How does a small protein grip a surface made largely of positive charges, hydroxyl groups and exposed backbone? That is the problem at this site on a DUF1573 domain-containing protein from Flavobacteriales, where strands rich in lysine and threonine lie beside glycine-bearing loops.

The target sequence is: MQEGAAEITFSKHEHDFGTIPEGEKAETVFEFKNTGKSALIITNAKATCGCTVPEWPKEPIAPGESGKISVIFNSKGRPGKNSKTVTLTTNTAKGKESVVIKANVTPKVKPS

The starting design, an 87-residue minibinder, is: SEDEEDEFMMEIALLEYASLDSPADRLNEFRYAKRDLAAEFGLPPEAQADLDREIARLAASGNLGLSAARRFFRLERRYRRRYRRRQ

Predicted structure:
């Protein structure tokens, strides 16, 4: 049994923006709770290209407390199917925790 | 370490790549990776040309399997490491 480890529990592990037009900046929020026994610390938040994580808690999250990860997917220049992974570096047992966004980006219609 | 993080992110990119089922979507991932890398680090022309040649080779051959993708992402990672903190 792990003593006093922080644990992160997300209300959703994936968000599908569905079909969006190219150029849209699509945003979602991944809500989580520290379901562990010690303070949850997120030291970094990184996404594969096309996504940014403009806001994530910089302060420790006490056991039982909740937090949010904001994720923006910029679809400009990325037509087609997109599946992007956001990875948090944490003090949980795994050390890294991930959520996924998906989008099918329709190309801009260009005048012929 | 940054090298270990780069290897982790490359494996994530390969998993994302593997989920794509059309040749066009797969080729786009290479183009986007090159474009993003060049914008982020200001790659010199020879590095950009090197990546473009690899993308052109992959497009012409039609060999878009995971081995080919891994080769491309290793090339991209090499340039990422070289230019990340050159100042």
């Amino acid at each position: 049994m792990q003593e006093g480890a922080a644990e992160i529990t997300f209300s959703k592990h994936e968000h599908d923006f569905g079909t969006i037009p190219e150029g849209e900046k699509a945003e979602t929020v991944f809500e989580f709770k520290n379901t562990g026994k010690s303070a949850l610390i997120i030291t970094n938040a990184k996404a594969t290209c096309g996504c940014t994580v403009p806001e994530w808690p910089k302060e420790p999250i006490a056991p039982g407390e909740s937090g949010k990860i904001s994720v923006i997917f910029n679809s400009k220049g990325r037509p087609g199917k997109n599946s992007k992974t956001v990875t948090l570096t944490t003090n949980t047992a795994k050390g890294k925790e991930s959520v996924v966004i998906k989008a099918n980006v329709t190309p801009k219609v260009k005048p012929s | 370490s940054e090298d270990e993080e780069d290897e982790f992110m490359m494996e994530i990119a390969l998993l994302e790549y593997a989920s794509l089922d059309s040749p066009a979507d797969r080729l786009n991932e290479f183009r986007y990776a090159k474009r993003d890398l060049a914008a982020e680090f200001g790659l010199p022309p020879e590095a950009q040309a090197d990546l473009d040649r690899e993308i052109a080779r992959l497009a012409a051959s039609g060999n878009l399997g995971l081995s080919a993708a891994r080769r491309f992402f290793r090339l991209e990672r090499r340039y990422r490491r070289r230019y990340r903190r050159r100042q």

All structures and binding effects here are predicted by computation, not measured in a laboratory. Each round applies mutations to the working design, the best one so far, and is judged against it.

## Round 1: L20Q

The binder's Leu20, in the loop between helices 1 and 2, rests against target Lys81. What happens with L20Q?

The mutation is predicted to be harmful, and the binder can no longer be placed reliably. Leucine probably suits the hydrocarbon stem of that lysine better than polar glutamine does, so Leu20 stays.

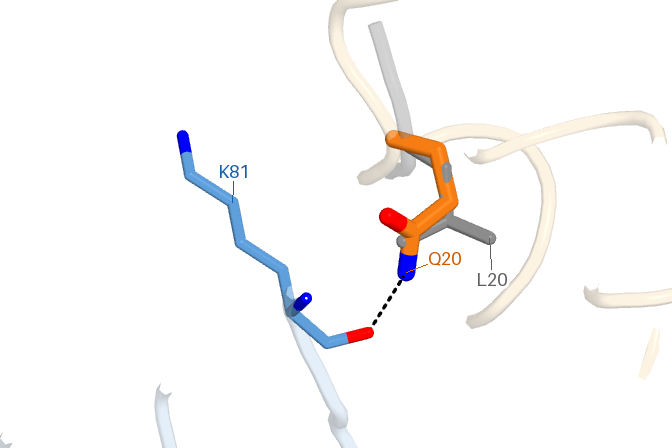
L20Q beside target Lys81, with the old side chain gray, the new one orange and target residues blue. Each close-up shows one of several predicted models, with close polar atoms joined by dashes; the text counts only contacts that most of the models share.

## Round 2: F8E, L15R and S19T

On binder helix 1, Phe8 lies against target Thr87 and Lys96, Leu15 has no lasting contact, and Ser19 grazes target Ser83. How do F8E, L15R and S19T fare together?

This variant is far more likely to bind, by the model, and becomes the working design. Glu8 forms a salt bridge with Lys96, Arg15 finds no steady partner, and Thr19 still grazes Ser83. Elsewhere, binder Asp36 loses contact with target Cys49. The new charge pair is a plausible explanation, but no mutation here can be credited separately.

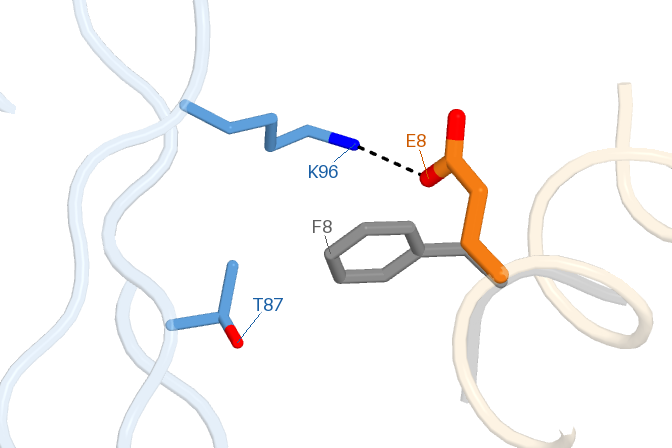
F8E with target Thr87 and Lys96.

## Round 3: E16Q

Glu16, on binder helix 1, hydrogen-bonds to target Thr48 and Thr85, including the Thr85 backbone, and nestles against Ser83 and Lys84. What does E16Q, similar in shape but uncharged, do?

It is predicted to be very harmful, leaving no dependable binding pose, and is dropped. A carboxylate accepts hydrogen bonds at both oxygens, whereas an amide replaces one with a donor, which may fit poorly among the target's own donors.

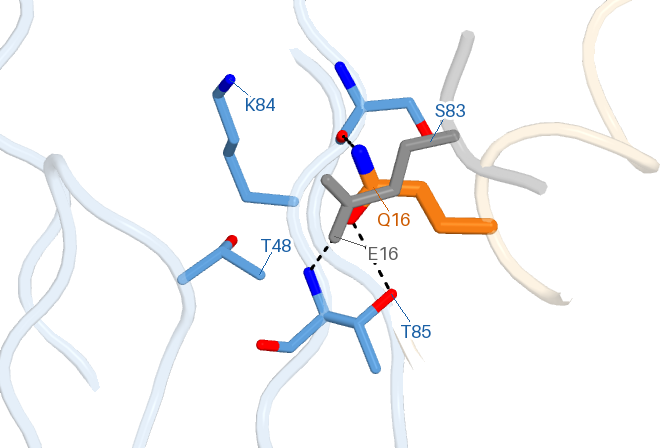
E16Q among target Thr48, Ser83, Lys84 and Thr85.

## Round 4: D25Q

In the working design, Asp25 of helix 2 sits against target Lys81 and hydrogen-bonds to its backbone. What follows from D25Q?

By the model, the variant is much less likely to bind, and its placement is uncertain. The backbone bond may need aspartate's short reach, its charge, or both. Asp25 is kept.

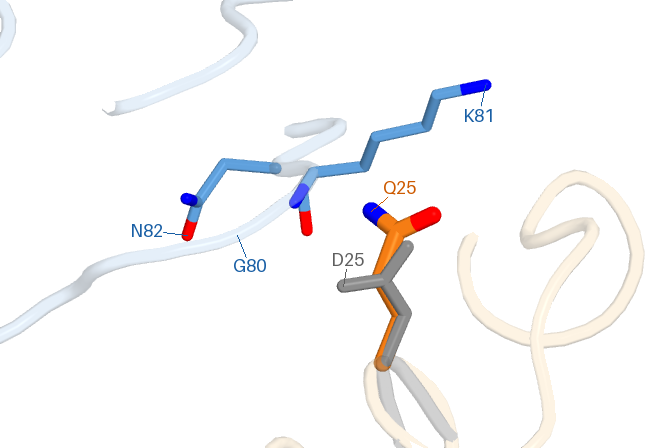
D25Q laid onto the earlier design's pose, with target Gly80, Lys81 and Asn82.

## Round 5: E29Y

Glu29, on binder helix 2, forms a salt bridge with target Lys84. What comes of trading charge for an aromatic ring through E29Y?

The trade is predicted to be helpful, and Tyr29 joins the working design. It only brushes Lys84, while binder Asp36 regains target Cys49 and binder Met9 loses target Thr48. These contacts do not clearly explain the gain, but this salt bridge appears dispensable.

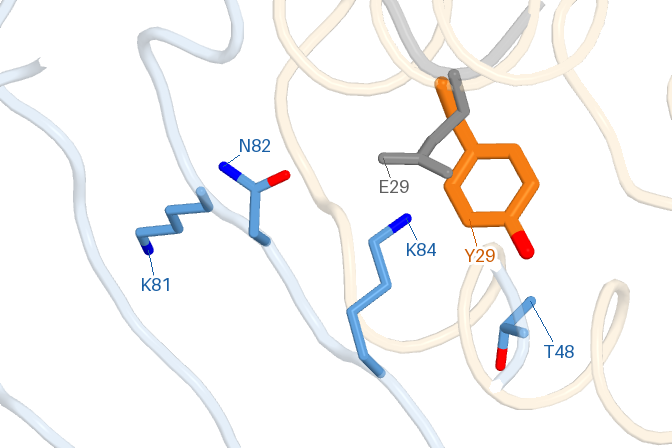
E29Y with target Thr48, Lys81, Asn82 and Lys84.

## Round 6: D21N, Y32F and E40Y

Asp21, in the binder's loop, skims target Lys81. On helix 2, Tyr32 leans on target Arg78 and hydrogen-bonds to the Pro79 backbone, while binder Glu40 has no steady partner. Where do D21N, Y32F and E40Y lead?

The result is less likely to bind, by the model, and is set aside. Phe32 lies against Arg78 and Pro79 without the hydrogen bond, and neither Asn21 nor Tyr40 holds a contact. The missing hydroxyl may matter, though the other mutations could contribute.

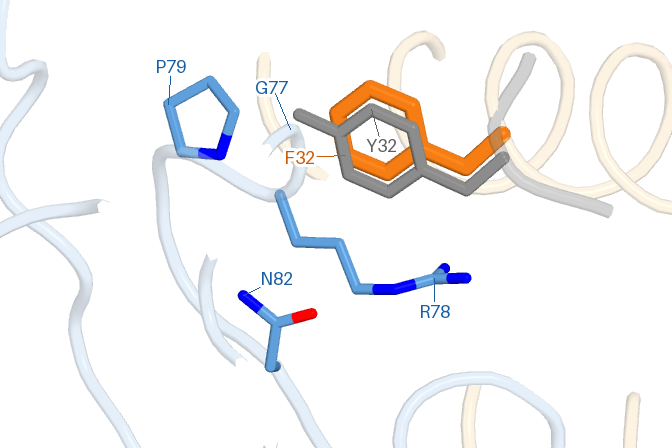
Y32F with target Gly77, Arg78, Pro79 and Asn82.

## Round 7: E16R, L20F and E40S

The binder's Glu16 bonds to the target threonines, its Leu20 meets target Lys81, and its Glu40 is unengaged. What should we expect from E16R, L20F and E40S?

Together they are predicted to be very harmful, with no trustworthy pose, and none is kept. Arginine puts a positive charge near target Lys84, a likely liability, although the bulkier Phe20 could also interfere.

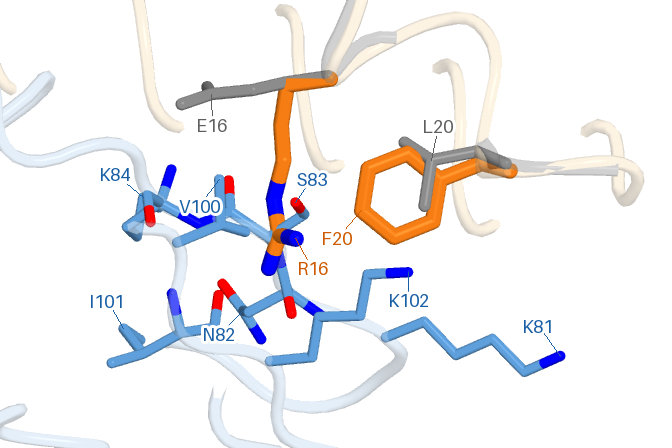
E16R and L20F laid onto the earlier design's pose, with target residues including Lys81, Asn82, Ser83 and Lys84.

## Round 8: E8W, E16Q and R35L

Binder Glu8 pairs with target Lys96, and Glu16 holds the threonines. Arg35, on binder helix 2, hydrogen-bonds to the target's Gly77 backbone, close to the likewise positive Arg78. How does the design respond to E8W, E16Q and R35L?

It becomes far less likely to bind, by the model, and no clear pose emerges, so the set is discarded. Since E16Q alone carries a large penalty, we learn little about the other two.

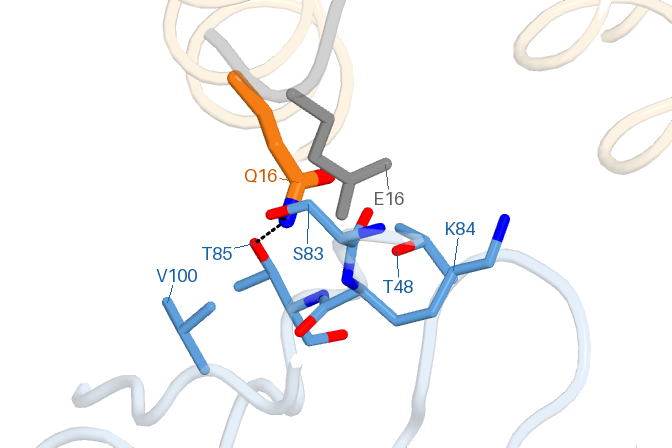
E16Q with target Thr48, Ser83, Lys84, Thr85 and Val100.

## Round 9: R35G

Binder Arg35 offers a bond to target Gly77 but also a like charge beside target Arg78. Which way does R35G tip the balance?

Removing the side chain is predicted to be strongly harmful, so Arg35 remains. Gly35 keeps no stable contact, and the binder shifts on the target. Losing the bond may outweigh any relief from repulsion, and flexible glycine may also weaken the helix.

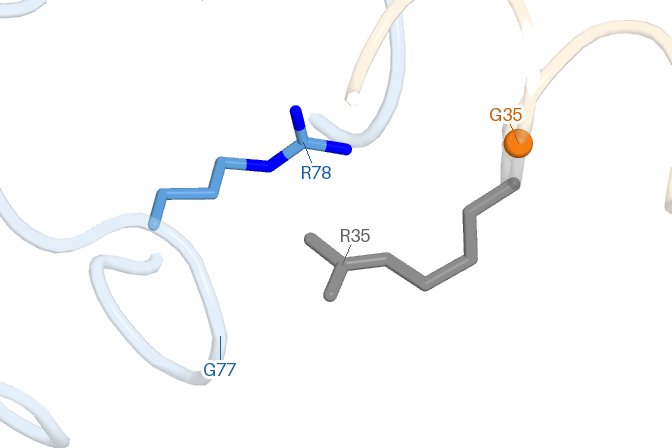
R35G beside target Gly77 and Arg78.

## Round 10: E16S

Serine can form hydrogen bonds too. What happens when E16S puts it where binder Glu16 meets target Thr48 and Thr85?

By the model, this design is much less likely to bind, and it lacks a settled pose. Serine is neutral and probably too short to span the threonines. The working design keeps glutamate.

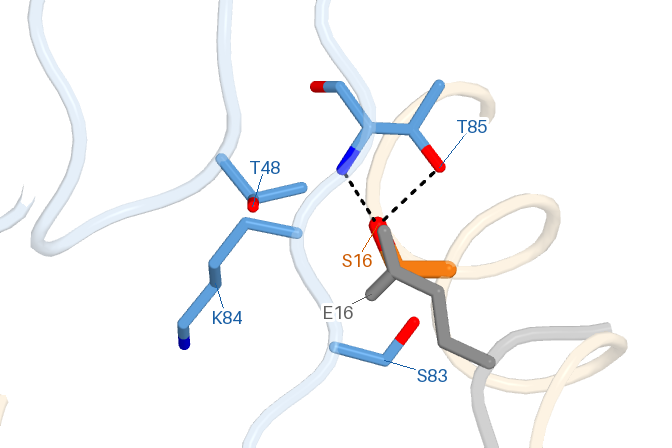
E16S among target Thr48, Ser83, Lys84 and Thr85.

## Round 11: E16Y, Y29M and E40R

In the binder, Glu16 bridges the threonines, Tyr29 lightly touches target Lys84, and Glu40 makes no lasting contact. What is the effect of E16Y, Y29M and E40R?

The combination is predicted to be very harmful and is not adopted. With no reliable pose to inspect, we can only suspect the loss of Glu16, given the single mutations there.

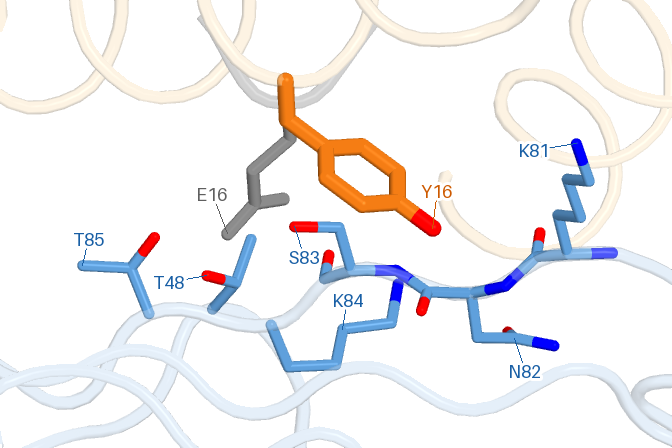
E16Y laid onto the earlier design's pose, with target residues including Thr48, Ser83, Lys84 and Thr85.

## Round 12: E16Y, Y29W and Y32R

Binder Glu16 and Tyr29 start from those same contacts, and Tyr32 engages target Arg78 and Pro79. What about E16Y, Y29W and Y32R?

This variant is far less likely to bind, by the model, cannot be positioned with confidence, and is dropped. Glu16 is again missing, and Arg32 might repel Arg78, but the effects cannot be separated.

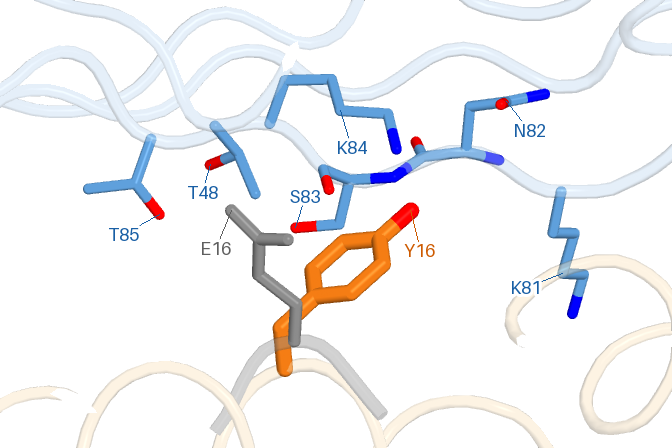
E16Y in this variant, laid onto the earlier design's pose, with target Thr48 and Lys81 through Thr85.

## Round 13: Y32W

The binder's Tyr32 combines contact with target Arg78 and a bond to the Pro79 backbone. What does the larger ring of Y32W bring?

It is predicted to be highly harmful, so tyrosine stays. Trp32 lies against target Arg78, Pro79 and Asn82, and bonds to the Gly77 backbone instead. Those contacts do not explain so large a loss, although tryptophan, like phenylalanine earlier, gives up the Pro79 bond.

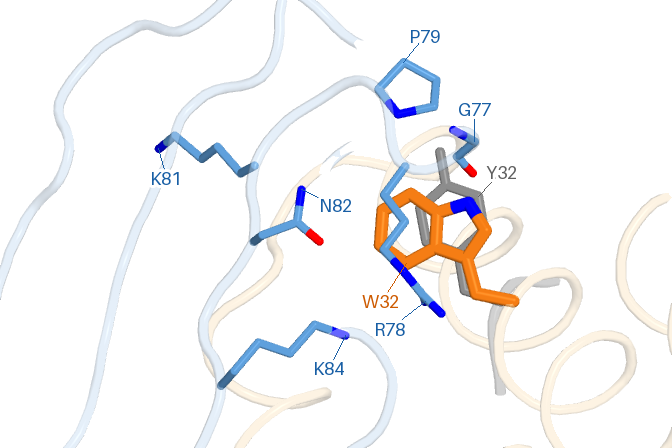
Y32W with target Gly77, Arg78, Pro79, Lys81, Asn82 and Lys84.

## Round 14: E16R

Binder Glu16 accepts hydrogen bonds from the threonines next to target Lys84. What does E16R do by itself?

The charge reversal makes the design much less likely to bind, by the model, with no credible pose, and is rejected. Like glutamine and serine, arginine lacks the carboxylate that this spot seems to need.

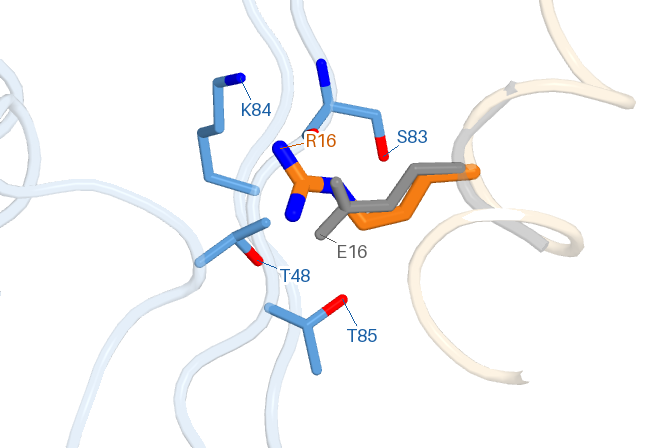
E16R laid onto the earlier design's pose, with target Thr48, Ser83, Lys84 and Thr85.

## Round 15: D25Y

Binder Asp25 both touches target Lys81 and bonds to its backbone. How does an aromatic replacement, D25Y, compare?

This mutation is predicted to be very harmful and leaves the pose unresolved, so Asp25 stays. Tyrosine and glutamine are both longer and neutral, which suggests a preference for a compact acid.

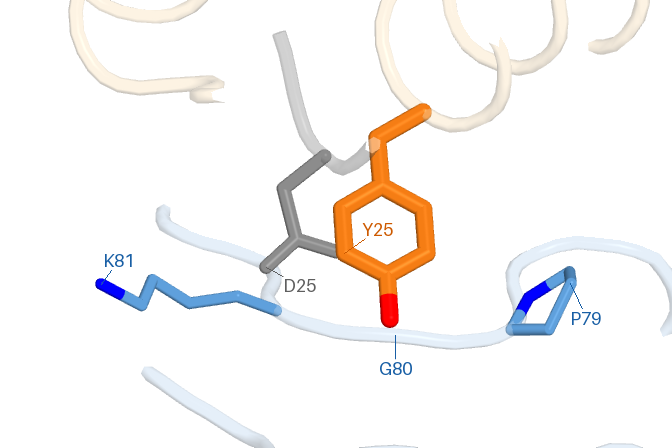
D25Y with target Pro79, Gly80 and Lys81.

## Round 16: N28Q

Asn28, on binder helix 2, only just reaches target Pro79. What does one extra methylene, through N28Q, change?

By the model, the variant is far less likely to bind, and Asn28 is retained. Gln28 still grazes Pro79, but binder Glu16 loses contact with target Ser83, while target Lys81 loses both its contact with binder Leu20 and its backbone bond to Asp25. The longer side chain may nudge the interface out of alignment.

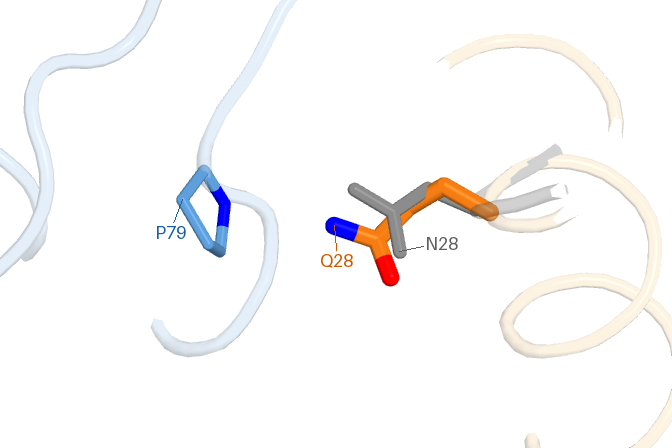
N28Q beside target Pro79.

## What the target favors

The best design carries F8E, L15R, S19T and E29Y, and is far more likely to bind than the starting design, by the model.

Its sequence is: SEDEEDEEMMEIALREYATLDSPADRLNYFRYAKRDLAAEFGLPPEAQADLDREIARLAASGNLGLSAARRFFRLERRYRRRYRRRQ

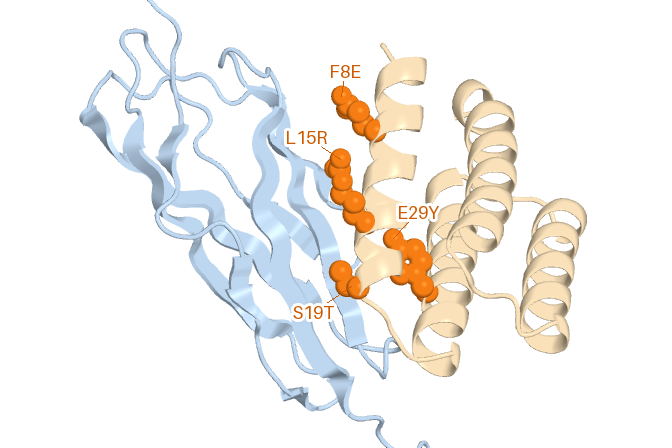
The whole final complex, with the target pale blue, the binder pale orange and side chains that differ from the start as orange spheres.

So what does this target want? In this confidently modelled interface, the predictions favor precisely placed acids on the binder: Glu16 at target Thr48 and Thr85, and Asp25 at the Lys81 backbone. Binder Glu8 and Asp36 add salt bridges to target Lys96 and Arg78, though neither is tested alone. Aliphatic Ile12 and Leu20 cover target Thr85 and Lys81, while binder Tyr32 and Arg35 donate hydrogen bonds to the target's loop backbone at Pro79 and Gly77.

The predictions also prefer tyrosine to glutamate at binder position 29, so not every salt bridge is worth keeping. They argue against replacing Glu16 or Asp25, and against glutamine at 20 or 28, tryptophan at 32 and glycine at 35.